Scientist: The target is a bacterial heme NO-binding domain-containing protein.

Target sequence: MKGIVFTEFLEMVEEKFGYELVDLLLCEESLASGGVYTAVGTYDHGEMVTLVTNLSQQTGLPVPELLRTYGRYMFASFTRSYRPFVERATSAFELLSSVHHYIHVEVRKLYPDAELPHFTVEQPAANHLTMRYESERRLSDFAHGLIEGCLTHFNEKATVVQKKLTSDGTVVLFDIVKD

Starting minibinder: SRRSEEERRQLREMRELARELMRDQGFSDEQIDRILDDIMAGDDEESYYKLFLLLMMLLPAQF

Backbone model:
Amino acid sequence: MKGIVFTEFLEMVEEKFGYELVDLLLCEESLASGGVYTAVGTYDHGEMVTLVTNLSQQTGLPVPELLRTYGRYMFASFTRSYRPFVERATSAFELLSSVHHYIHVEVRKLYPDAELPHFTVEQPAANHLTMRYESERRLSDFAHGLIEGCLTHFNEKATVVQKKLTSDGTVVLFDIVKD
Amino acid sequence: SRRSEEERRQLREMRELARELMRDQGFSDEQIDRILDDIMAGDDEESYYKLFLLLMMLLPAQF
Repeated sequence: MKGIVFTEFLEMVEEKFGYELVDLLLCEESLASGGVYTAVGTYDHGEMVTLVTNLSQQTGLPVPELLRTYGRYMFASFTRSYRPFVERATSAFELLSSVHHYIHVEVRKLYPDAELPHFTVEQPAANHLTMRYESERRLSDFAHGLIEGCLTHFNEKATVVQKKLTSDGTVVLFDIVKD
Repeated sequence: SRRSEEERRQLREMRELARELMRDQGFSDEQIDRILDDIMAGDDEESYYKLFLLLMMLLPAQF
């Protein structure tokens, strides 16, 4: 897991819960990194599980809720930091469909045999979009949060339901229905 | 201009982030360079949009 995921997570924790809680999380002795992360570094994803689990214990908030909060934060952080190139998209569904098209058409033209993240989008109706997502590390609530952040960016309201397609939670379906 | 310098910095940051995320996904440096060269071949607005789409694919893949 790349260090940017850790540094952004800790920035969110500081913003929403305060610096003292960040300090407490980083003192965890089981962290192989010693609680030191650089954006370009690579770290075991188990350290993210440890940090989120400990945050859950300290705040009383469930891990799924904390991961969704992080996904919303990450989307908002990227749209603030890198200027919203999302201006080319006029809706959340258009943006999410553009990610799918880019992966499966444009990237695949360059590398037909590339092992790309398994992410597919279908739109069965104007107000209904489905996303099939593979989460190797079973942390799919982050992607749920990114979807929520995307909807918020476009000022759109929708019901987002996550369904496990595999019992181990490594493949999920997001069912998104606009109001 | 200051705006033009900031935009160029943002583009470099996005590109380097995408490079690191693709490397972590097991892409070779040759594959990464070819994908990034294709993205950067368009105009600046198109390059920014494609990089954003690429990052929206790669970030969730960390999870």

All structures and binding outcomes here are computed predictions, not measurements.

The first mutant makes L21->W and L59->Y, at binder leucines touching the target's K2 and F78, respectively. What happens?

Colleague: It is predicted to bind worse. W21 adds target I4 and Y59 adds V5, M74 and F142, but binder L17 loses I4 and F78. The larger rings may crowd it out.

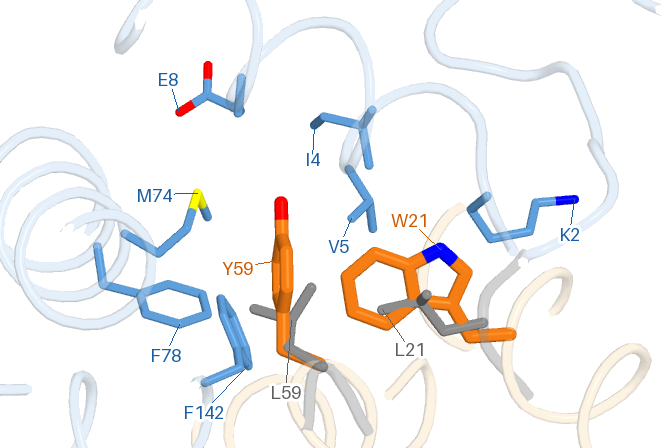
L59->Y and L21->W near target K2, I4 and F78, with old side chains gray, new ones orange and target residues blue. In every panel, a dashed line is a polar contact in that particular model; the text counts only contacts that most of the models share.

Scientist: What about A18->I and Y49->F? A18 has no lasting target contact, while Y49 lies against target F85, R88 and L95 and hydrogen-bonds to S98.

Colleague: Predicted affinity increases, and this becomes the parent sequence. F49 rests against target R88, A89, L95 and S98. Shedding the hydroxyl may let the ring settle differently, though I18 could help indirectly.

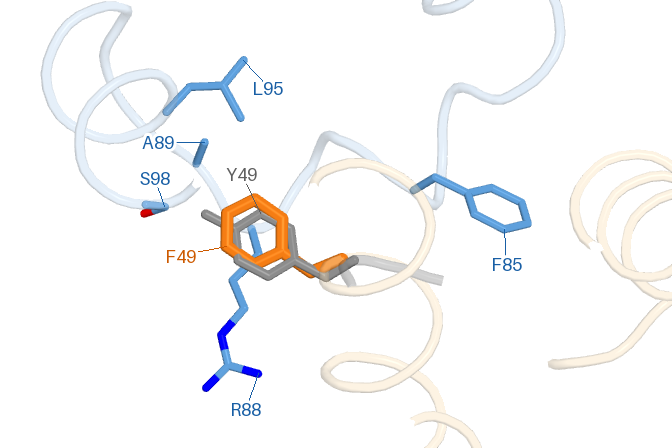
Y49->F beside target R88, A89, L95 and S98.

Scientist: Next come L11->Y, E13->F, L53->W and F63->E. On the target, L11 touches F85, E13 bonds to Y82, L53 meets S98, V99 and Y102, and F63 nestles among M1, V5, Y70, L139 and F142.

Colleague: This ranks far worse, with no reliable pose to read contacts from. Putting a charge in F63's largely hydrophobic pocket is one plausible cause.

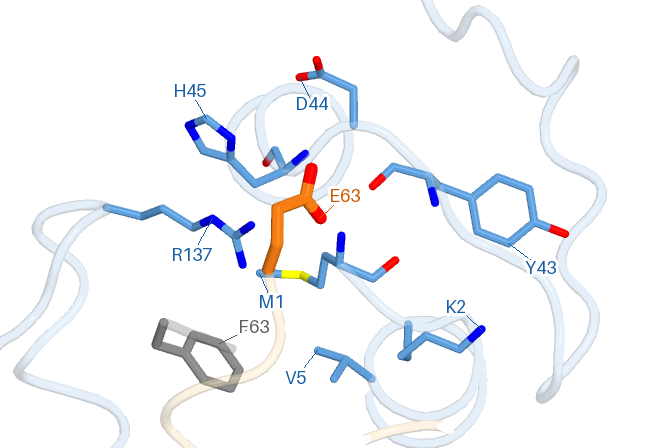
F63->E overlaid on the parent's pose, near target M1, V5 and R137.

Scientist: And E13->R, F49->R, M56->F and Q62->Y? E13 contacts target Y82, F49 the L95 patch, M56 both F75 and V99, and Q62 the N-terminus and R137.

Colleague: A weaker binder is expected. R13 makes little contact, F56 adds target L96 and L146, and Y62 keeps the hydrogen bonds. R49 forms a salt bridge with target E106, which may not repay leaving the L95 patch.

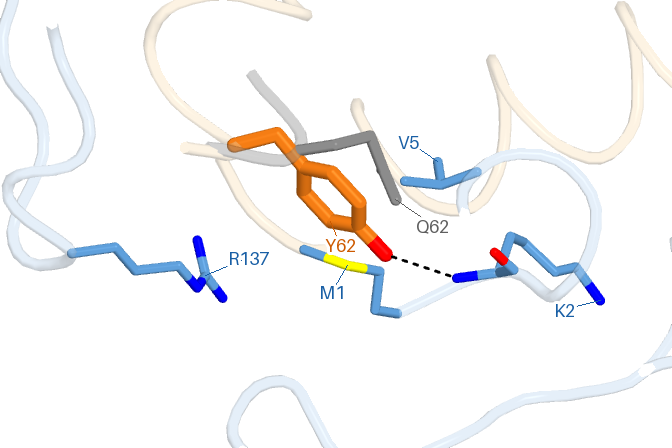
Q62->Y beside target M1, K2, V5 and R137.

Scientist: How do R34->I and L55->Q fare? R34 grazes target L110 and Y111, and L55 leans on F78.

Colleague: The pair ranks worse. I34 only brushes target L110 and Q55 still meets F78, but binder Q10 and L11 lose target F85. The local contacts offer no clear explanation.

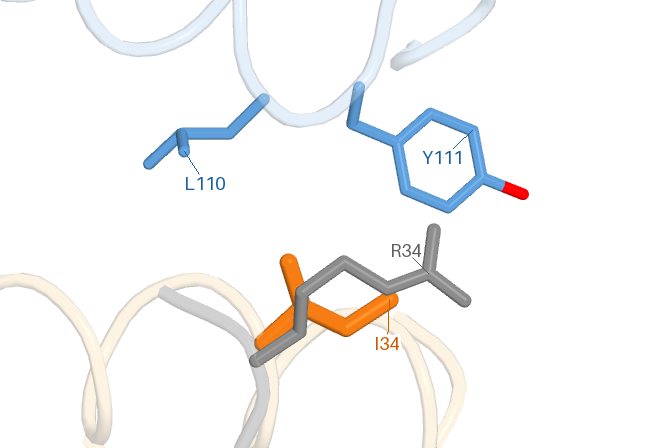
R34->I near target L110 and Y111.

Scientist: Take L17->Y and Q62->D. L17 touches target I4 and F78, while Q62 touches M1, K2 and V5 and hydrogen-bonds to K2 and R137.

Colleague: Predicted affinity decreases sharply. Y17 keeps both partners, but D62 retains only target M1. Aspartate may be too short and charged to fit as glutamine does.

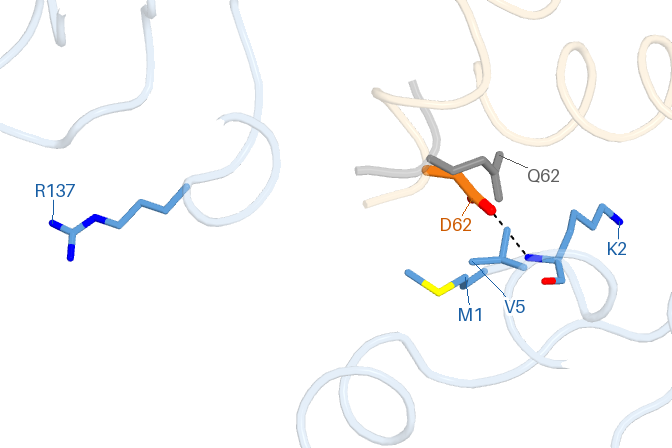
Q62->D with target M1, K2, V5 and R137.

Scientist: What of K50->L and L53->K? Both old residues touch target Y102, and L53 also covers S98 and V99.

Colleague: That mutant is predicted to bind worse. L50 keeps target Y102, while K53 loses it and hydrogen-bonds to S98. A charge against the target's nonpolar V99 probably costs more than that bond returns.

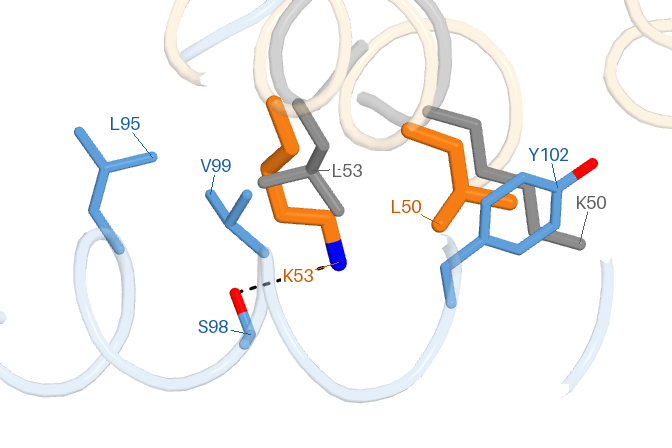
L53->K and K50->L near target S98, V99 and Y102.

Scientist: Suppose the changes are E13->T and Y48->L. E13 hydrogen-bonds to target Y82, and Y48 spans P84 and F85.

Colleague: It ranks worse than the parent sequence. T13 hardly reaches target Y82, and L48 keeps only F85. Both shorter side chains seem to cover less of this surface.

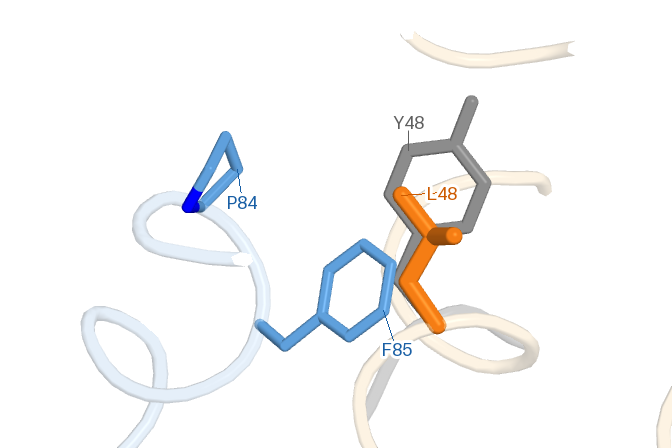
Y48->L beside target P84 and F85.

Scientist: And D38->E with L59->N? D38 sits against target L110, and L59 against F78.

Colleague: This is expected to be a much weaker binder. Both contacts persist, but E38 approaches the target's negative E106, and N59 puts an amide in hydrophobic surroundings. Either could hurt.

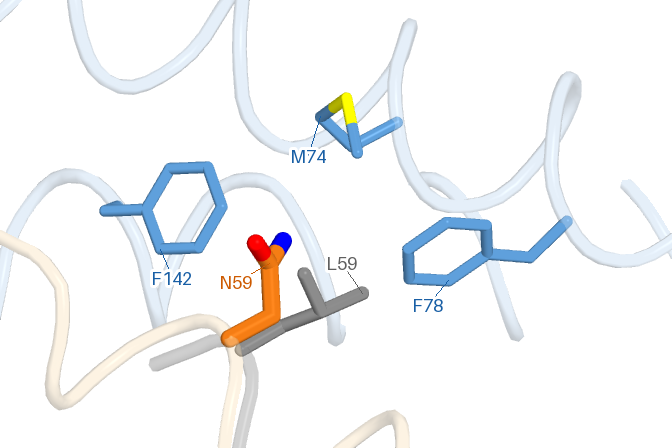
L59->N near target M74, F78 and F142.

Scientist: Consider D38->G, K50->Y, Q62->H and F63->Y. The old residues touch target L110, Y102, the N-terminus and the Y70 pocket, respectively.

Colleague: It is predicted to bind far worse. G38 nearly loses target L110, Y50 keeps Y102, and H62 loses K2 and V5. Y63 shifts toward target M48 and L67, giving up backbone bonds to S135 and R137. Dislodging the binder's tail likely contributes.

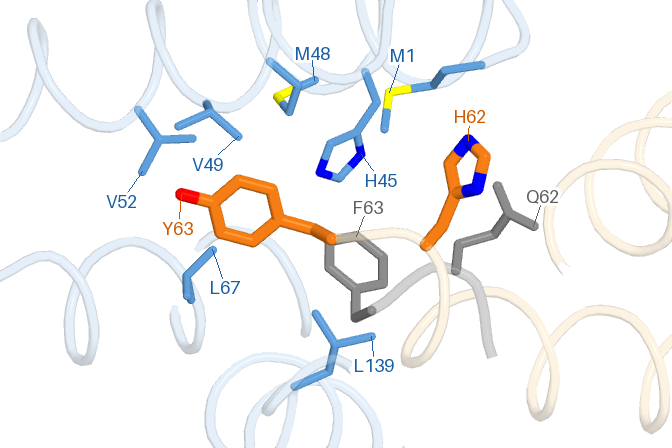
F63->Y and Q62->H among target M1, M48, L67 and L139.

Scientist: What follows from R34->E, L55->S, L59->I and P60->A? R34 skims target L110 and Y111, both leucines touch F78, and P60 meets Y133 and L146.

Colleague: This is predicted to bind better, so all four enter the parent sequence. E34 hydrogen-bonds to target Y111, S55 largely withdraws from F78, I59 contacts M74, F78 and F142, and A60 keeps the backbone bond to Y133. The new bond and fuller packing may help, but no change is tested alone.

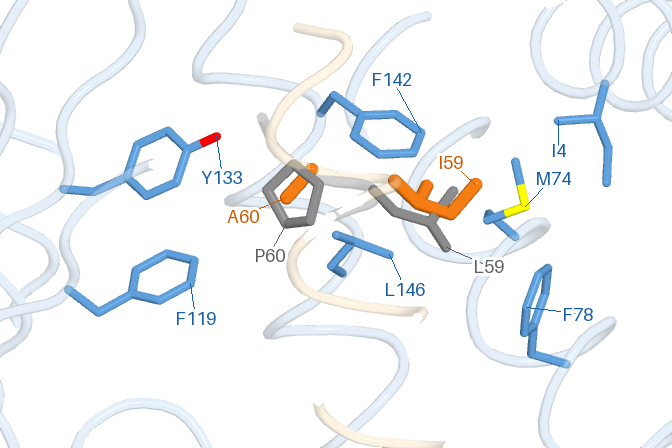
L59->I and P60->A among target M74, F78, Y133 and F142.

Scientist: Now M14->F, F27->M, Y48->F and A61->F. On the target, M14 touches Y82 and F85, F27 meets A114 and L116, Y48 covers P84 and F85, and A61 touches P117.

Colleague: The mutant ranks far worse. F61 gains target F119, but F14 trades F85 for F78, M27 has no stable contact, and F48 loses P84. Those scattered losses may outweigh the gains.

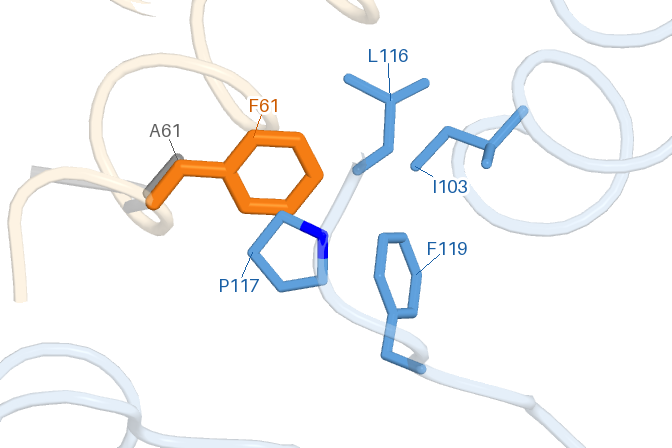
A61->F near target P117 and F119.

Scientist: How about L11->F, L17->F, E20->H and D24->I? L11 touches target F85, L17 meets I4 and F78, and both acids contact K2, E20 through a salt bridge.

Colleague: Predicted affinity decreases greatly. F11 scarcely reaches target F85, F17 keeps its partners, and I24 adds T42. H20 touches target K2 without the salt bridge, so removing both acids near that lysine may be costly.

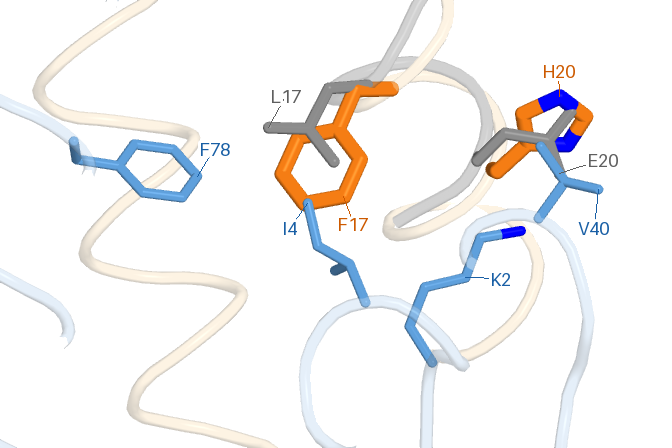
L17->F and E20->H beside target K2, I4 and F78.

Scientist: And Q10->A, E16->R, F49->Y and I59->L? Q10 bonds to the backbone of target S81, E16 has no regular partner, F49 occupies the L95 patch, and I59 touches M74, F78 and F142.

Colleague: It ranks about the same, and the parent sequence stays. A10 loses the bond, Y49 loses target L95, and L59 loses F142. These contacts appear dispensable here, which cautions against crediting F49 or I59 alone for the earlier gains.

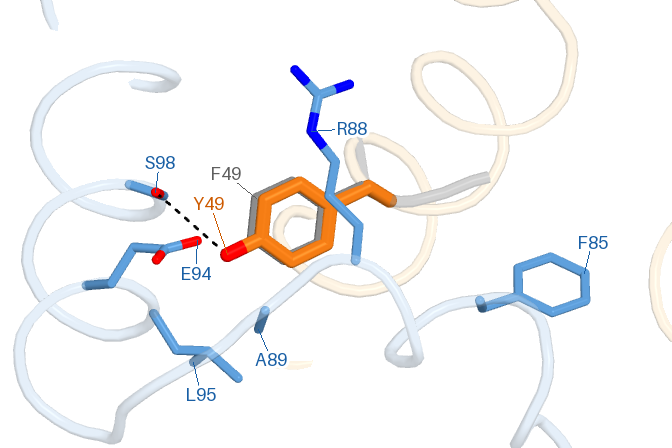
F49->Y near target R88, A89, L95 and S98.

Scientist: Then L21->H, F52->Y, S55->G and F63->Y? L21 touches target K2, F52 sits among F75, F78, T79, F85 and V86, S55 grazes F78, and F63 fills the Y70 pocket.

Colleague: A much weaker binder is predicted. H21 and G55 contact much as before, while Y52 and Y63 hydrogen-bond to target T79 and Y70. However, Y52 loses target F75, and binder L17 loses I4 and F78. Burying hydroxyls may be expensive, and glycine may loosen the helix.

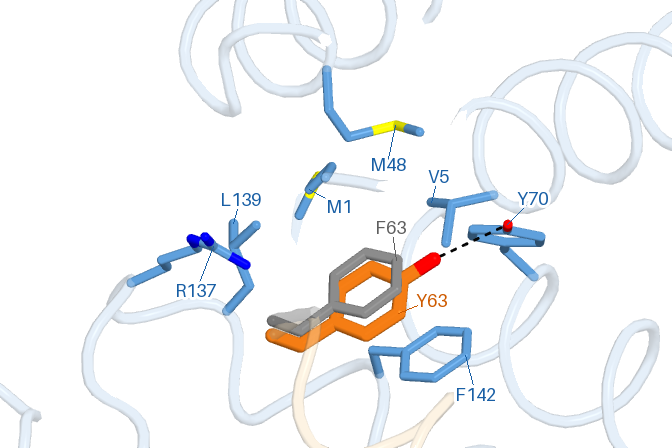
F63->Y among target V5, Y70, L139 and F142.

Scientist: What about E30->M, E46->Y, M57->W and Q62->D? On the target, E30 brushes Y111, E46 pairs with R88, M57 touches V99, I103, L116 and F119, and Q62 lies against M1, K2 and V5.

Colleague: It ranks much worse. M30 stays peripheral, W57 adds target P117, and Y46 loses the salt bridge. D62 keeps its hydrogen bonds this time but lies against only target M1. Reduced packing there and the lost charge pair are plausible causes.

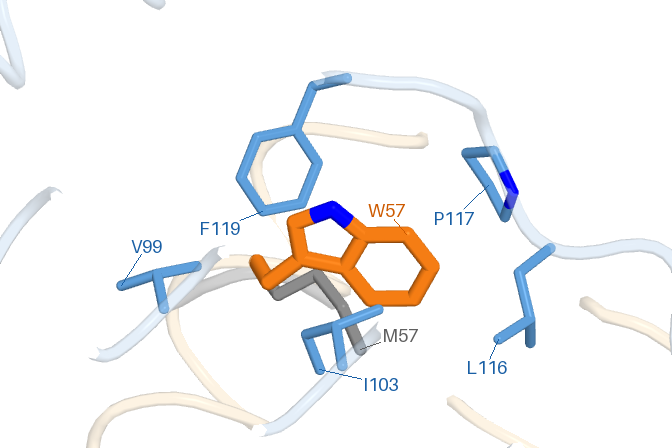
M57->W among target V99, I103, L116, P117 and F119.

Scientist: Which design is best overall?

Colleague: The one carrying A18->I, R34->E, Y49->F, L55->S, L59->I and P60->A. It is predicted to bind far better than the start, with a confidently modelled interface.

Final sequence: SRRSEEERRQLREMRELIRELMRDQGFSDEQIDEILDDIMAGDDEESYFKLFLLSMMLIAAQF

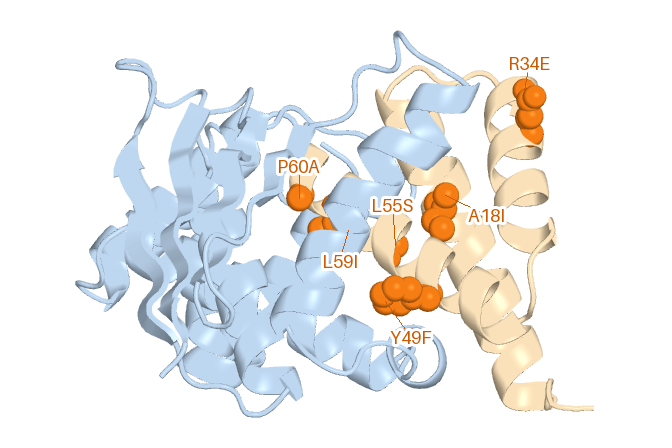
The final complex, with the target pale blue, the binder pale orange and side chains that differ from the start as orange spheres.

Scientist: So what does this target want from a binder?

Colleague: The predictions favor a hydrophobic face on the binder's third helix: F49 by target L95, F52 and M56 against F75 and F78, L53 and M57 around V99, and isoleucine or leucine at 59 near M74. At the tail, they favor Q62 against the target's N-terminus and F63 in the Y70 pocket, its backbone bonded to S135 and R137.

Around that core, they favor binder L17 on target I4 and F78, Y48 on P84 and F85, and acids at 20, 34 and 46 facing K2, Y111 and R88. Serine at 55 and alanine at 60 are tolerated.

Because the changes come in groups, the warnings are inferences: avoid charge at binder positions 49, 53 and 63, aspartate at 62, polar or bulky residues at 59, and tyrosine at 52 or 63. An extra hydrogen bond or a larger ring often fails to raise predicted affinity when existing packing is lost.